# Mutating a minibinder against a GIY-YIG domain-containing protein

The target was a GIY-YIG domain-containing protein from Alphaproteobacteria.

Target sequence: MPTHRTFIATYIMASGRNGTLYVGMTANLTARVWKHRTGAFDGFGKAYGCTQLVWFEQHAWVVEAIRREKRIKKWLRDWKLQLIEAANPDWRDLAEGWYPVHDPNWTPPVEDEGFSGSASQPEG

Starting binder sequence: MSKEMKELKNETIKELAKKVGMSEKEARSIIDELLDPDSIDDIEDYRLLAKILIKQMAEIVKELKKQ

Modelled complex:
Amino acid sequence: MPTHRTFIATYIMASGRNGTLYVGMTANLTARVWKHRTGAFDGFGKAYGCTQLVWFEQHAWVVEAIRREKRIKKWLRDWKLQLIEAANPDWRDLAEGWYPVHDPNWTPPVEDEGFSGSASQPEG
Amino acid sequence: MSKEMKELKNETIKELAKKVGMSEKEARSIIDELLDPDSIDDIEDYRLLAKILIKQMAEIVKELKKQ
Repeated sequence: MPTHRTFIATYIMASGRNGTLYVGMTANLTARVWKHRTGAFDGFGKAYGCTQLVWFEQHAWVVEAIRREKRIKKWLRDWKLQLIEAANPDWRDLAEGWYPVHDPNWTPPVEDEGFSGSASQPEG
Repeated sequence: MSKEMKELKNETIKELAKKVGMSEKEARSIIDELLDPDSIDDIEDYRLLAKILIKQMAEIVKELKKQ
């Protein structure tokens, strides 16, 4: 689990095995995946239920992550599937265990303590 | 692009130009290419990416001047 606020990555979310794919990049993978899982922002990923992290690649430089994401977005779907299955043939949610499910008030660390990254918690 | 995102992009361009030492025209070209709002649709994520990008570019320029 990435434990610090900065984790620059290109990543792929999926709705399930061989499902709808969302390609993205971020400077804080843990917080970004949380937003995908909780639906904290509107968009393609929320509309199609892309809540599972099926692939990611950490980069030392933001420019590397940007370039990688742009290239992958242009790939044929079959190429994206091959990329995922090379390292994750079972389509496991790679973020499994990243979040303490026993604490309903927990949110991941963010660079700014303001309103970013805070998800609405269900009552109970 | 939201009004807030447009303002953040403009602030980012000025900061890149100032901290790295380039014209705002050059900085705008870089930001237009690298920080596409269609790919980075979360304003907080954009802010963090922009901050790190500027820091890393300033570091690269500083290292090149040591050569």

All structures and binding effects described here were computed, not measured.

## The binder loop and helix 3

The first design, p.Asp41Lys, scored below the starting sequence. Asp41, in the binder's loop, had formed a salt bridge with target Arg32, whereas lysine found no stable partner. Binder Asp42 also lost its bridge to Arg32, and binder Asp45 its hydrogen bond to target Thr26, suggesting that the charge reversal unsettled the neighboring acidic residues.

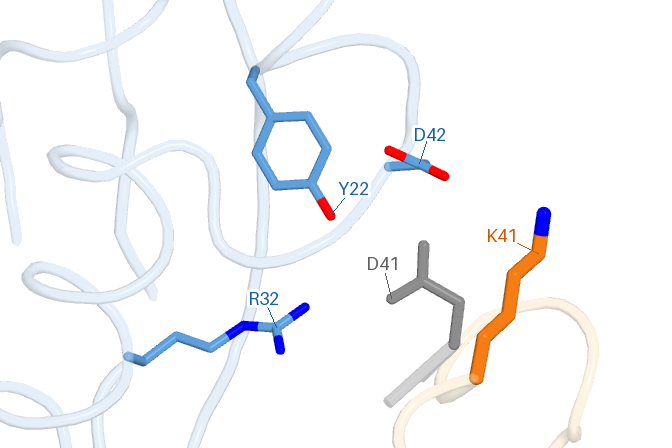
Binder p.Asp41Lys near target Tyr22, Arg32 and Asp42, with the old side chain gray, the new one orange and target residues blue. In every panel, a dashed line is a polar contact in that particular model; the discussion ignores those that don't recur across predictions.

In helix 3, p.Glu44Gln/p.Asp45Leu/p.Lys51Asn/p.Gln56Trp was strongly disfavored by the calculation, and the binder could not be placed reliably. Its Gln56 had hydrogen-bonded to the backbone of target Ala60 and Val62 while resting on Trp61, an arrangement tryptophan probably could not reproduce. Leucine also removed the group that bonded to target Thr26, so the blame could not be assigned.

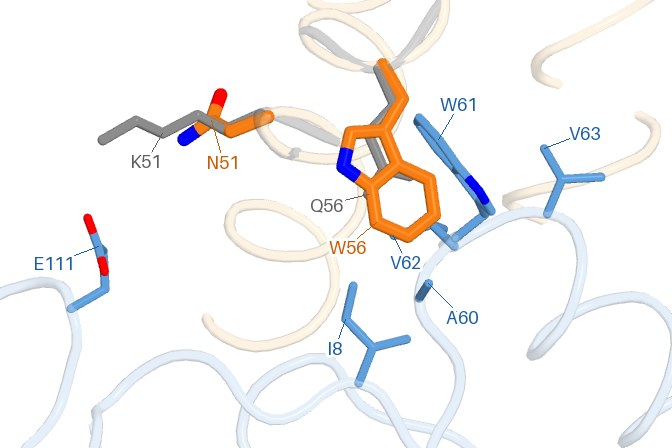
Binder p.Gln56Trp/p.Lys51Asn overlaid on the parent pose, with target Ala60, Trp61 and Val62.

The design p.Ile40Val/p.Leu48Phe/p.Leu49Gly/p.Lys51Glu scored far below the parent sequence and gave no dependable pose. Binder Leu49 had nestled against target Met25, Thr26, Ala27 and Val62. Glycine removes such packing and tends to weaken helices, making it a plausible, though unisolated, cause.

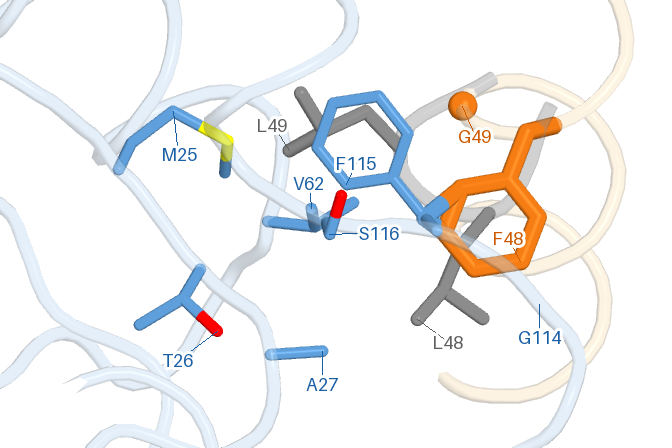
Binder p.Leu48Phe/p.Leu49Gly with target Met25, Thr26, Ala27 and Val62.

The pair p.Asp41Ser/p.Leu48Lys was heavily disfavored, leaving the binding mode uncertain. Serine removed a charge that had paired with target Arg32, while lysine replaced a leucine lying against target Ala27 and Glu111. Either loss could have mattered.

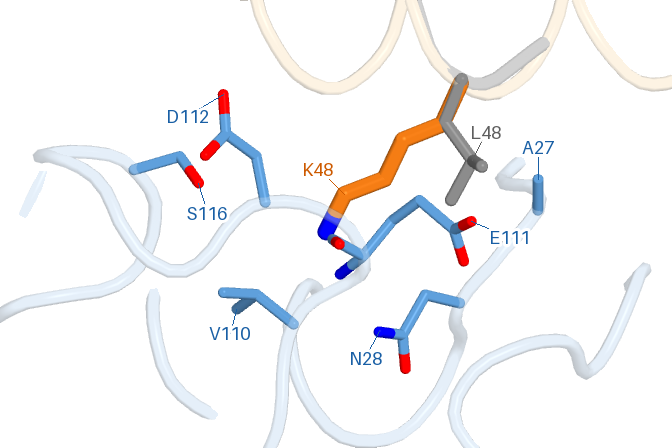
Binder p.Leu48Lys superposed on the parent pose, with target Ala27, Asn28 and Glu111.

With p.Leu48Phe/p.Leu53Ile, the design fell far below the parent sequence and had no convincing placement. The leucines had touched target Ala27 and Val62, respectively. Both replacements remained hydrophobic, so the difficulty may have been shape, whether a bulky ring or branching close to the helix backbone.

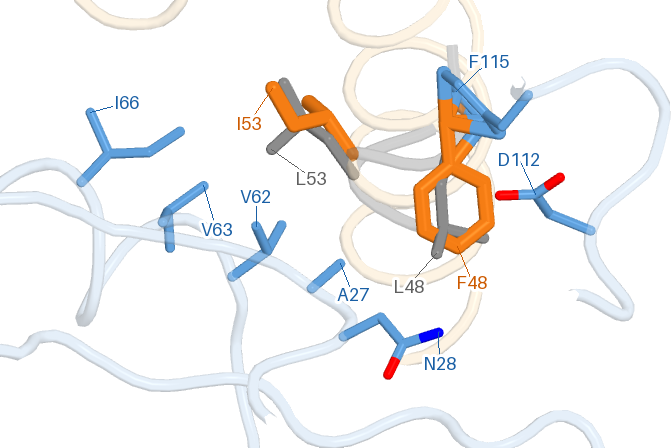
Binder p.Leu48Phe/p.Leu53Ile with target Ala27, Val62 and Ile66.

Spanning the loop and helix 3, p.Leu35Ile/p.Ile40Asp/p.Asp45Arg/p.Leu48Glu was favored and became the parent sequence. Binder position 40 exchanged packing on target Met25 for a salt bridge to Arg32, a hydrogen bond to Tyr22 and contact with Phe41. Position 45 gave up its bond to target Thr26 but reached the Met25 backbone and lay against Arg32, despite their like charges.

Binder Glu48 now touched target Val110, while Ile35, like the leucine before it, only grazed target Ile66. Binder Glu44 gained a bridge to target Lys35, and binder Asp41 lost its bridge to Arg32. The rearranged polar network probably helped, but no single mutation could be credited.

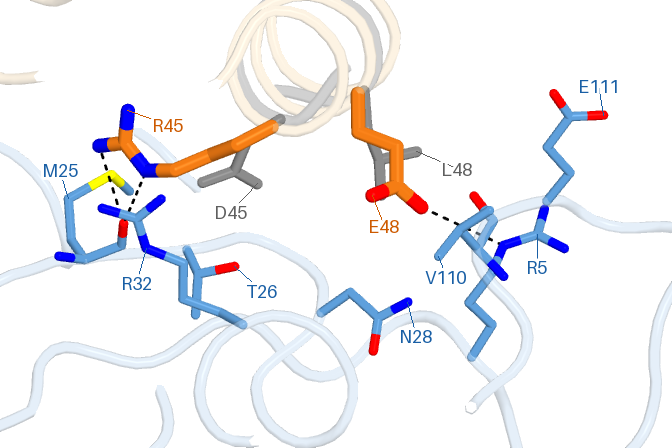
Binder p.Asp45Arg/p.Leu48Glu with target Met25, Thr26, Arg32 and Val110.

## The target surface from Met25 to Val62

The single mutation p.Arg45Tyr scored far below the new parent sequence. Tyrosine kept the hydrogen bond to the target's Met25 backbone and packed against Thr26 and Arg32, although binder Glu44 lost its bridge to target Lys35. These modest differences did not readily explain so large a drop.

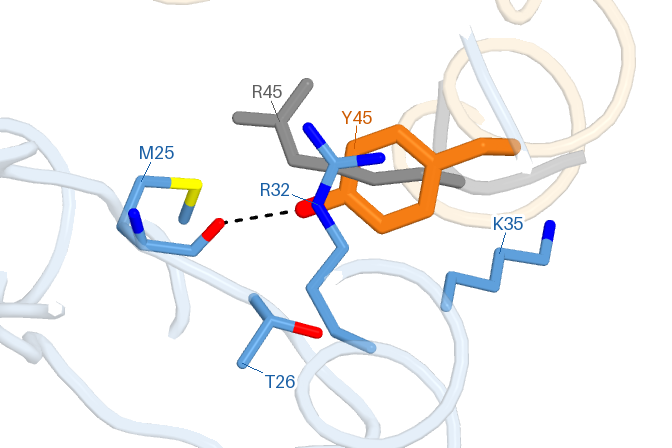
Binder p.Arg45Tyr with target Met25, Thr26, Arg32 and Lys35.

Farther along helix 3, p.Gln56Tyr was strongly disfavored. The hydrogen bonds to the backbone of target Ala60 and Val62 disappeared, and the binder adopted a different pose, with the ring against target Ala27 and Val62. Glutamine's amide can both donate and accept hydrogen bonds, and it probably held the helix in register.

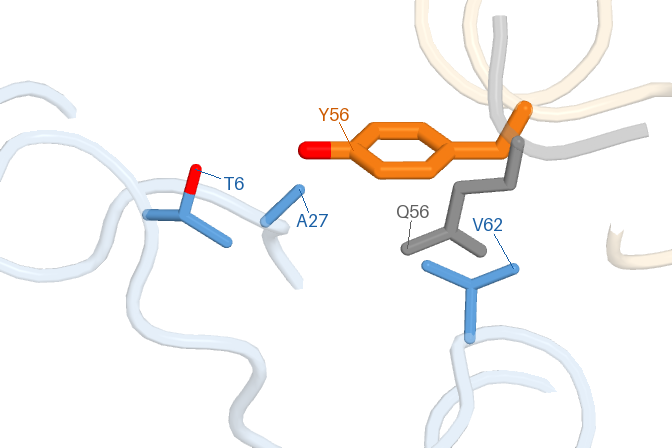
Binder p.Gln56Tyr with target Thr6, Ala27 and Val62, the old binder overlaid on the new pose.

Next, p.Glu48Trp came out far below the parent sequence. Where glutamate had touched target Val110, tryptophan spread across Ala27, Asn28, Glu111, Asp112 and Phe115. The binder shifted, however, and its Asp40 let go of target Tyr22, Arg32 and Phe41. The extra packing apparently came at the expense of the loop's anchorage.

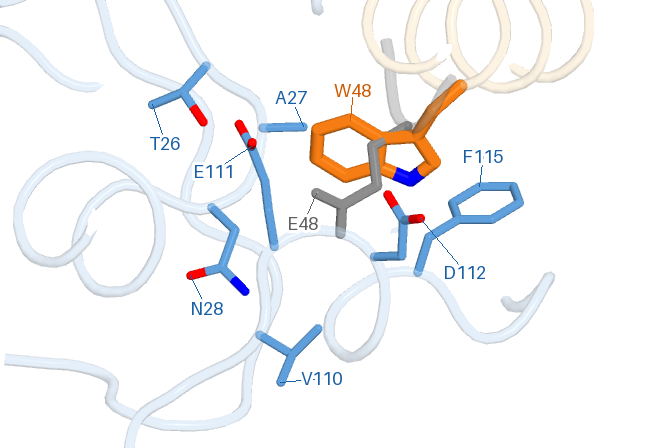
Binder p.Glu48Trp with target Ala27, Asn28, Glu111, Asp112 and Phe115.

The design p.Leu49Ser/p.Gln56Leu was sharply disfavored, with no trustworthy pose. It put a small polar residue against target Met25 and Val62, and a nonpolar one where the target backbone had offered hydrogen bonds. Both looked like chemical mismatches, though their effects were not separated.

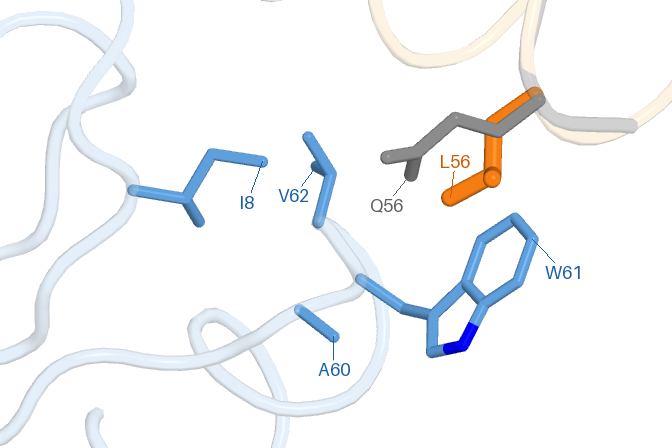
Binder p.Gln56Leu overlaid on the parent pose, with target Ile8, Ala60, Trp61 and Val62.

The combination p.Asp40Glu/p.Arg45Lys/p.Leu49Val/p.Gln56Met also scored far below the parent sequence, and its position on the target was unresolved. Binder positions 40 and 45 kept their charges but changed their reach, valine shortened the hydrophobic side chain at 49, and methionine lacked the amide at 56. Preserving charge and broad hydrophobicity was seemingly insufficient.

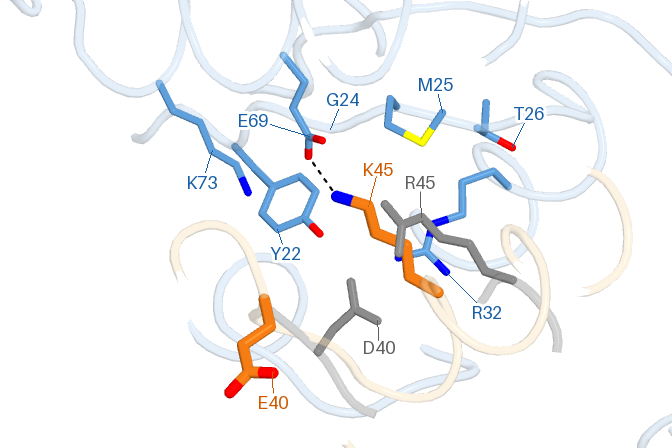
Binder p.Arg45Lys/p.Asp40Glu with target Tyr22, Met25 and Arg32.

## The loop and its flanking helices

Introducing p.Asp36Gly/p.Asp40Ile/p.Glu44Asp/p.Arg45Glu gave a design strongly disfavored by the calculation. Binder Ile40 and Asp44 made no lasting contacts, forfeiting bridges to target Arg32 and Lys35, and position 36 remained unengaged. Binder Glu45 traded the target's Met25 backbone for Thr26 and, along with Asp41, paired with target Arg32. Those new charge pairs apparently could not make up for the losses.

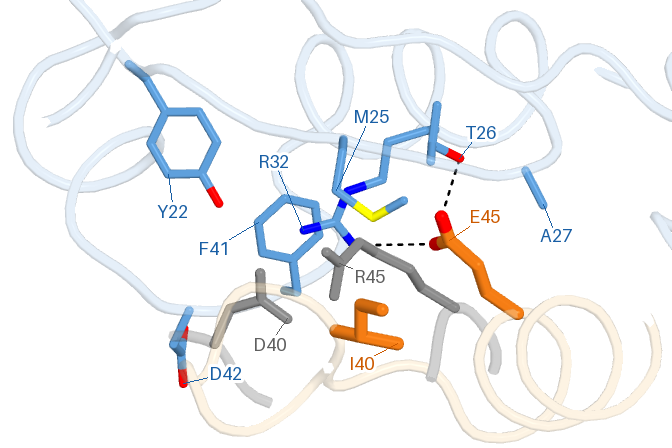
Binder p.Arg45Glu/p.Asp40Ile with target Tyr22, Thr26, Arg32 and Phe41.

The loop mutation p.Pro37Asp scored above the parent sequence and was carried forward. Neither residue made a persistent target contact. Elsewhere, binder Asp36 gained a bridge to target Lys70, binder Asp41 bonded to the backbone of target Asp42, and binder Glu48 met target Ala27, while the bridge from binder Glu44 to target Lys35 was lost. Removing proline's backbone constraint may have let the loop settle differently.

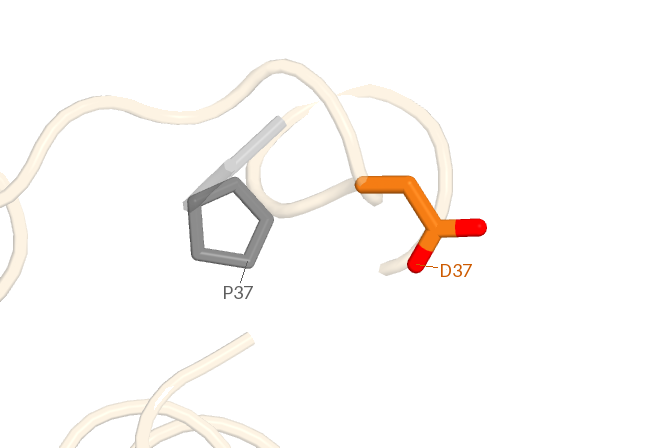
Binder p.Pro37Asp, the old binder overlaid on the new pose, with no target residue near enough to draw.

The pair p.Glu33Leu/p.Glu48Gln was favored and became the next parent sequence. In helix 2, Leu33 retained the backbone hydrogen bond to target Lys70 and added packing against that residue, presumably along its hydrocarbon stem. Binder Gln48 stayed on target Ala27, now without a charge. Either mutation could have supplied the gain, which came even though binder Asp36 lost its bridge to Lys70 and Asp40 its bond to target Tyr22.

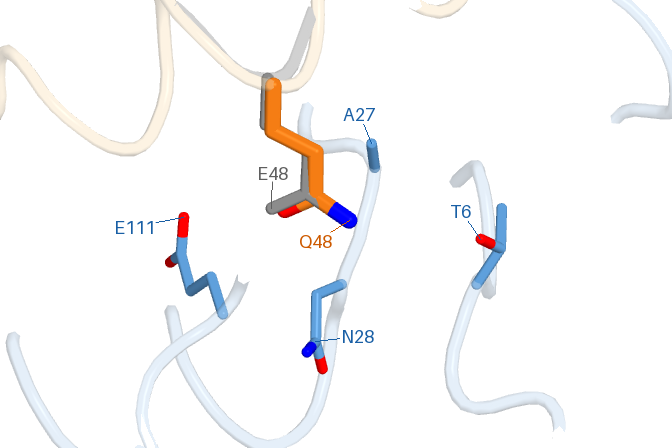
Binder p.Glu48Gln with target Thr6, Ala27, Asn28 and Glu111.

The design p.Asp40His/p.Gln56Arg dropped far below this parent sequence and could not be positioned with confidence. Histidine removed a negative charge facing target Arg32, and arginine was probably ill suited to glutamine's backbone bonds at target Ala60 and Val62.

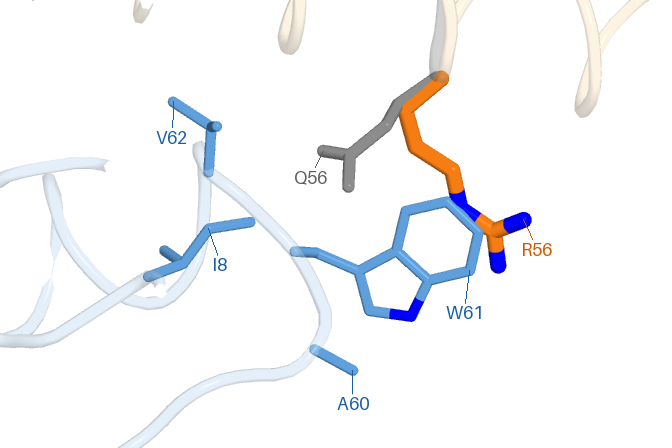
Binder p.Gln56Arg superposed on the parent pose, with target Ala60, Trp61 and Val62.

Likewise, p.Leu33Lys/p.Asp41Ile/p.Leu49Ala/p.Gln56Leu was heavily disfavored, yielding no reliable complex. It introduced a positive charge near target Lys70, removed the hydrogen-bonding groups of binder Asp41 and Gln56, and trimmed away most of Leu49. Any of these could have contributed.

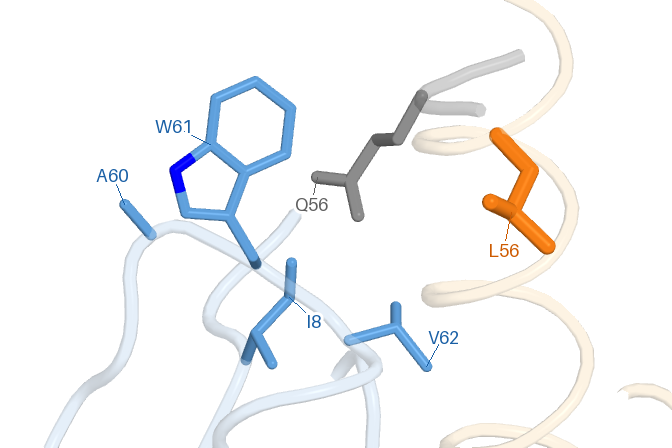
Binder p.Gln56Leu laid over the parent pose, with target Ile8, Ala60, Trp61 and Val62.

On its own, p.Leu33Asp scored below the parent sequence. Aspartate only brushed target Ile66 and Lys70, losing leucine's packing and backbone hydrogen bond. Binder Glu44 regained its bridge to target Lys35 and binder Arg45 packed on target Met25, without compensating. Since glutamate and leucine had both kept the backbone bond, a side chain with more hydrocarbon may have mattered more here than a complementary charge.

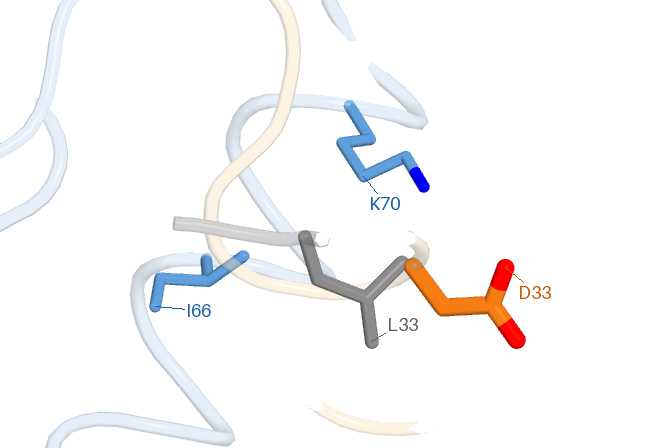
Binder p.Leu33Asp with target Ile66 and Lys70.

## The interface as a whole

The best design carried p.Glu33Leu/p.Leu35Ile/p.Pro37Asp/p.Ile40Asp/p.Asp45Arg/p.Leu48Gln and scored far above the starting sequence, with a confidently predicted interface.

Its sequence was: MSKEMKELKNETIKELAKKVGMSEKEARSIIDLLIDDDSDDDIERYRQLAKILIKQMAEIVKELKKQ

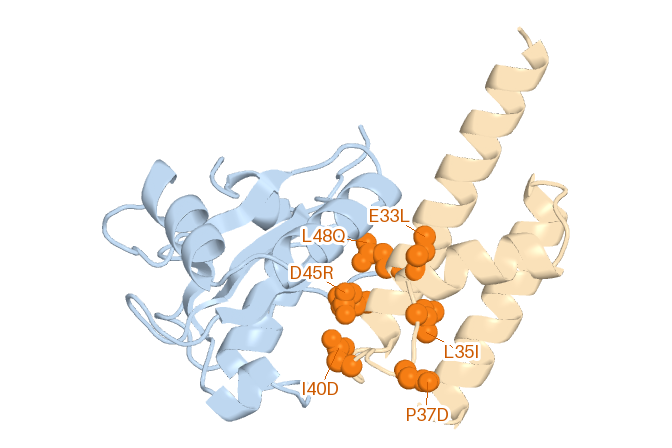
The whole complex, with the target pale blue, the binder pale orange and side chains that differ from the start as orange spheres.

The predictions favored a binder that kept the hydrophobic face of helix 3: Leu49 on target Met25 through Ala27, Leu49, Ile52 and Leu53 around target Val62, and Ile60 on target Trp61. Beside that face they favored glutamine at 56, bonded to the target backbone. Every design that replaced Leu49 or Gln56 was strongly disfavored, although only p.Gln56Tyr tested either position alone.

Around target Arg32, Lys35 and Phe41, the preferred binder had an acidic loop of Asp40, Asp41 and Asp42, with aspartate rather than proline at 37 and with Arg45 reaching the target's Met25 backbone. In helix 2, Leu33 and Leu34 lay against target Lys70 and Ile66, and binder position 48 accommodated a medium-sized polar residue.

The calculations argued against lysine at 41, aspartate at 33, and the aromatic rings tried at 45, 48 and 56. Added bulk was not favored when it displaced the polar contacts that appeared to position the binder.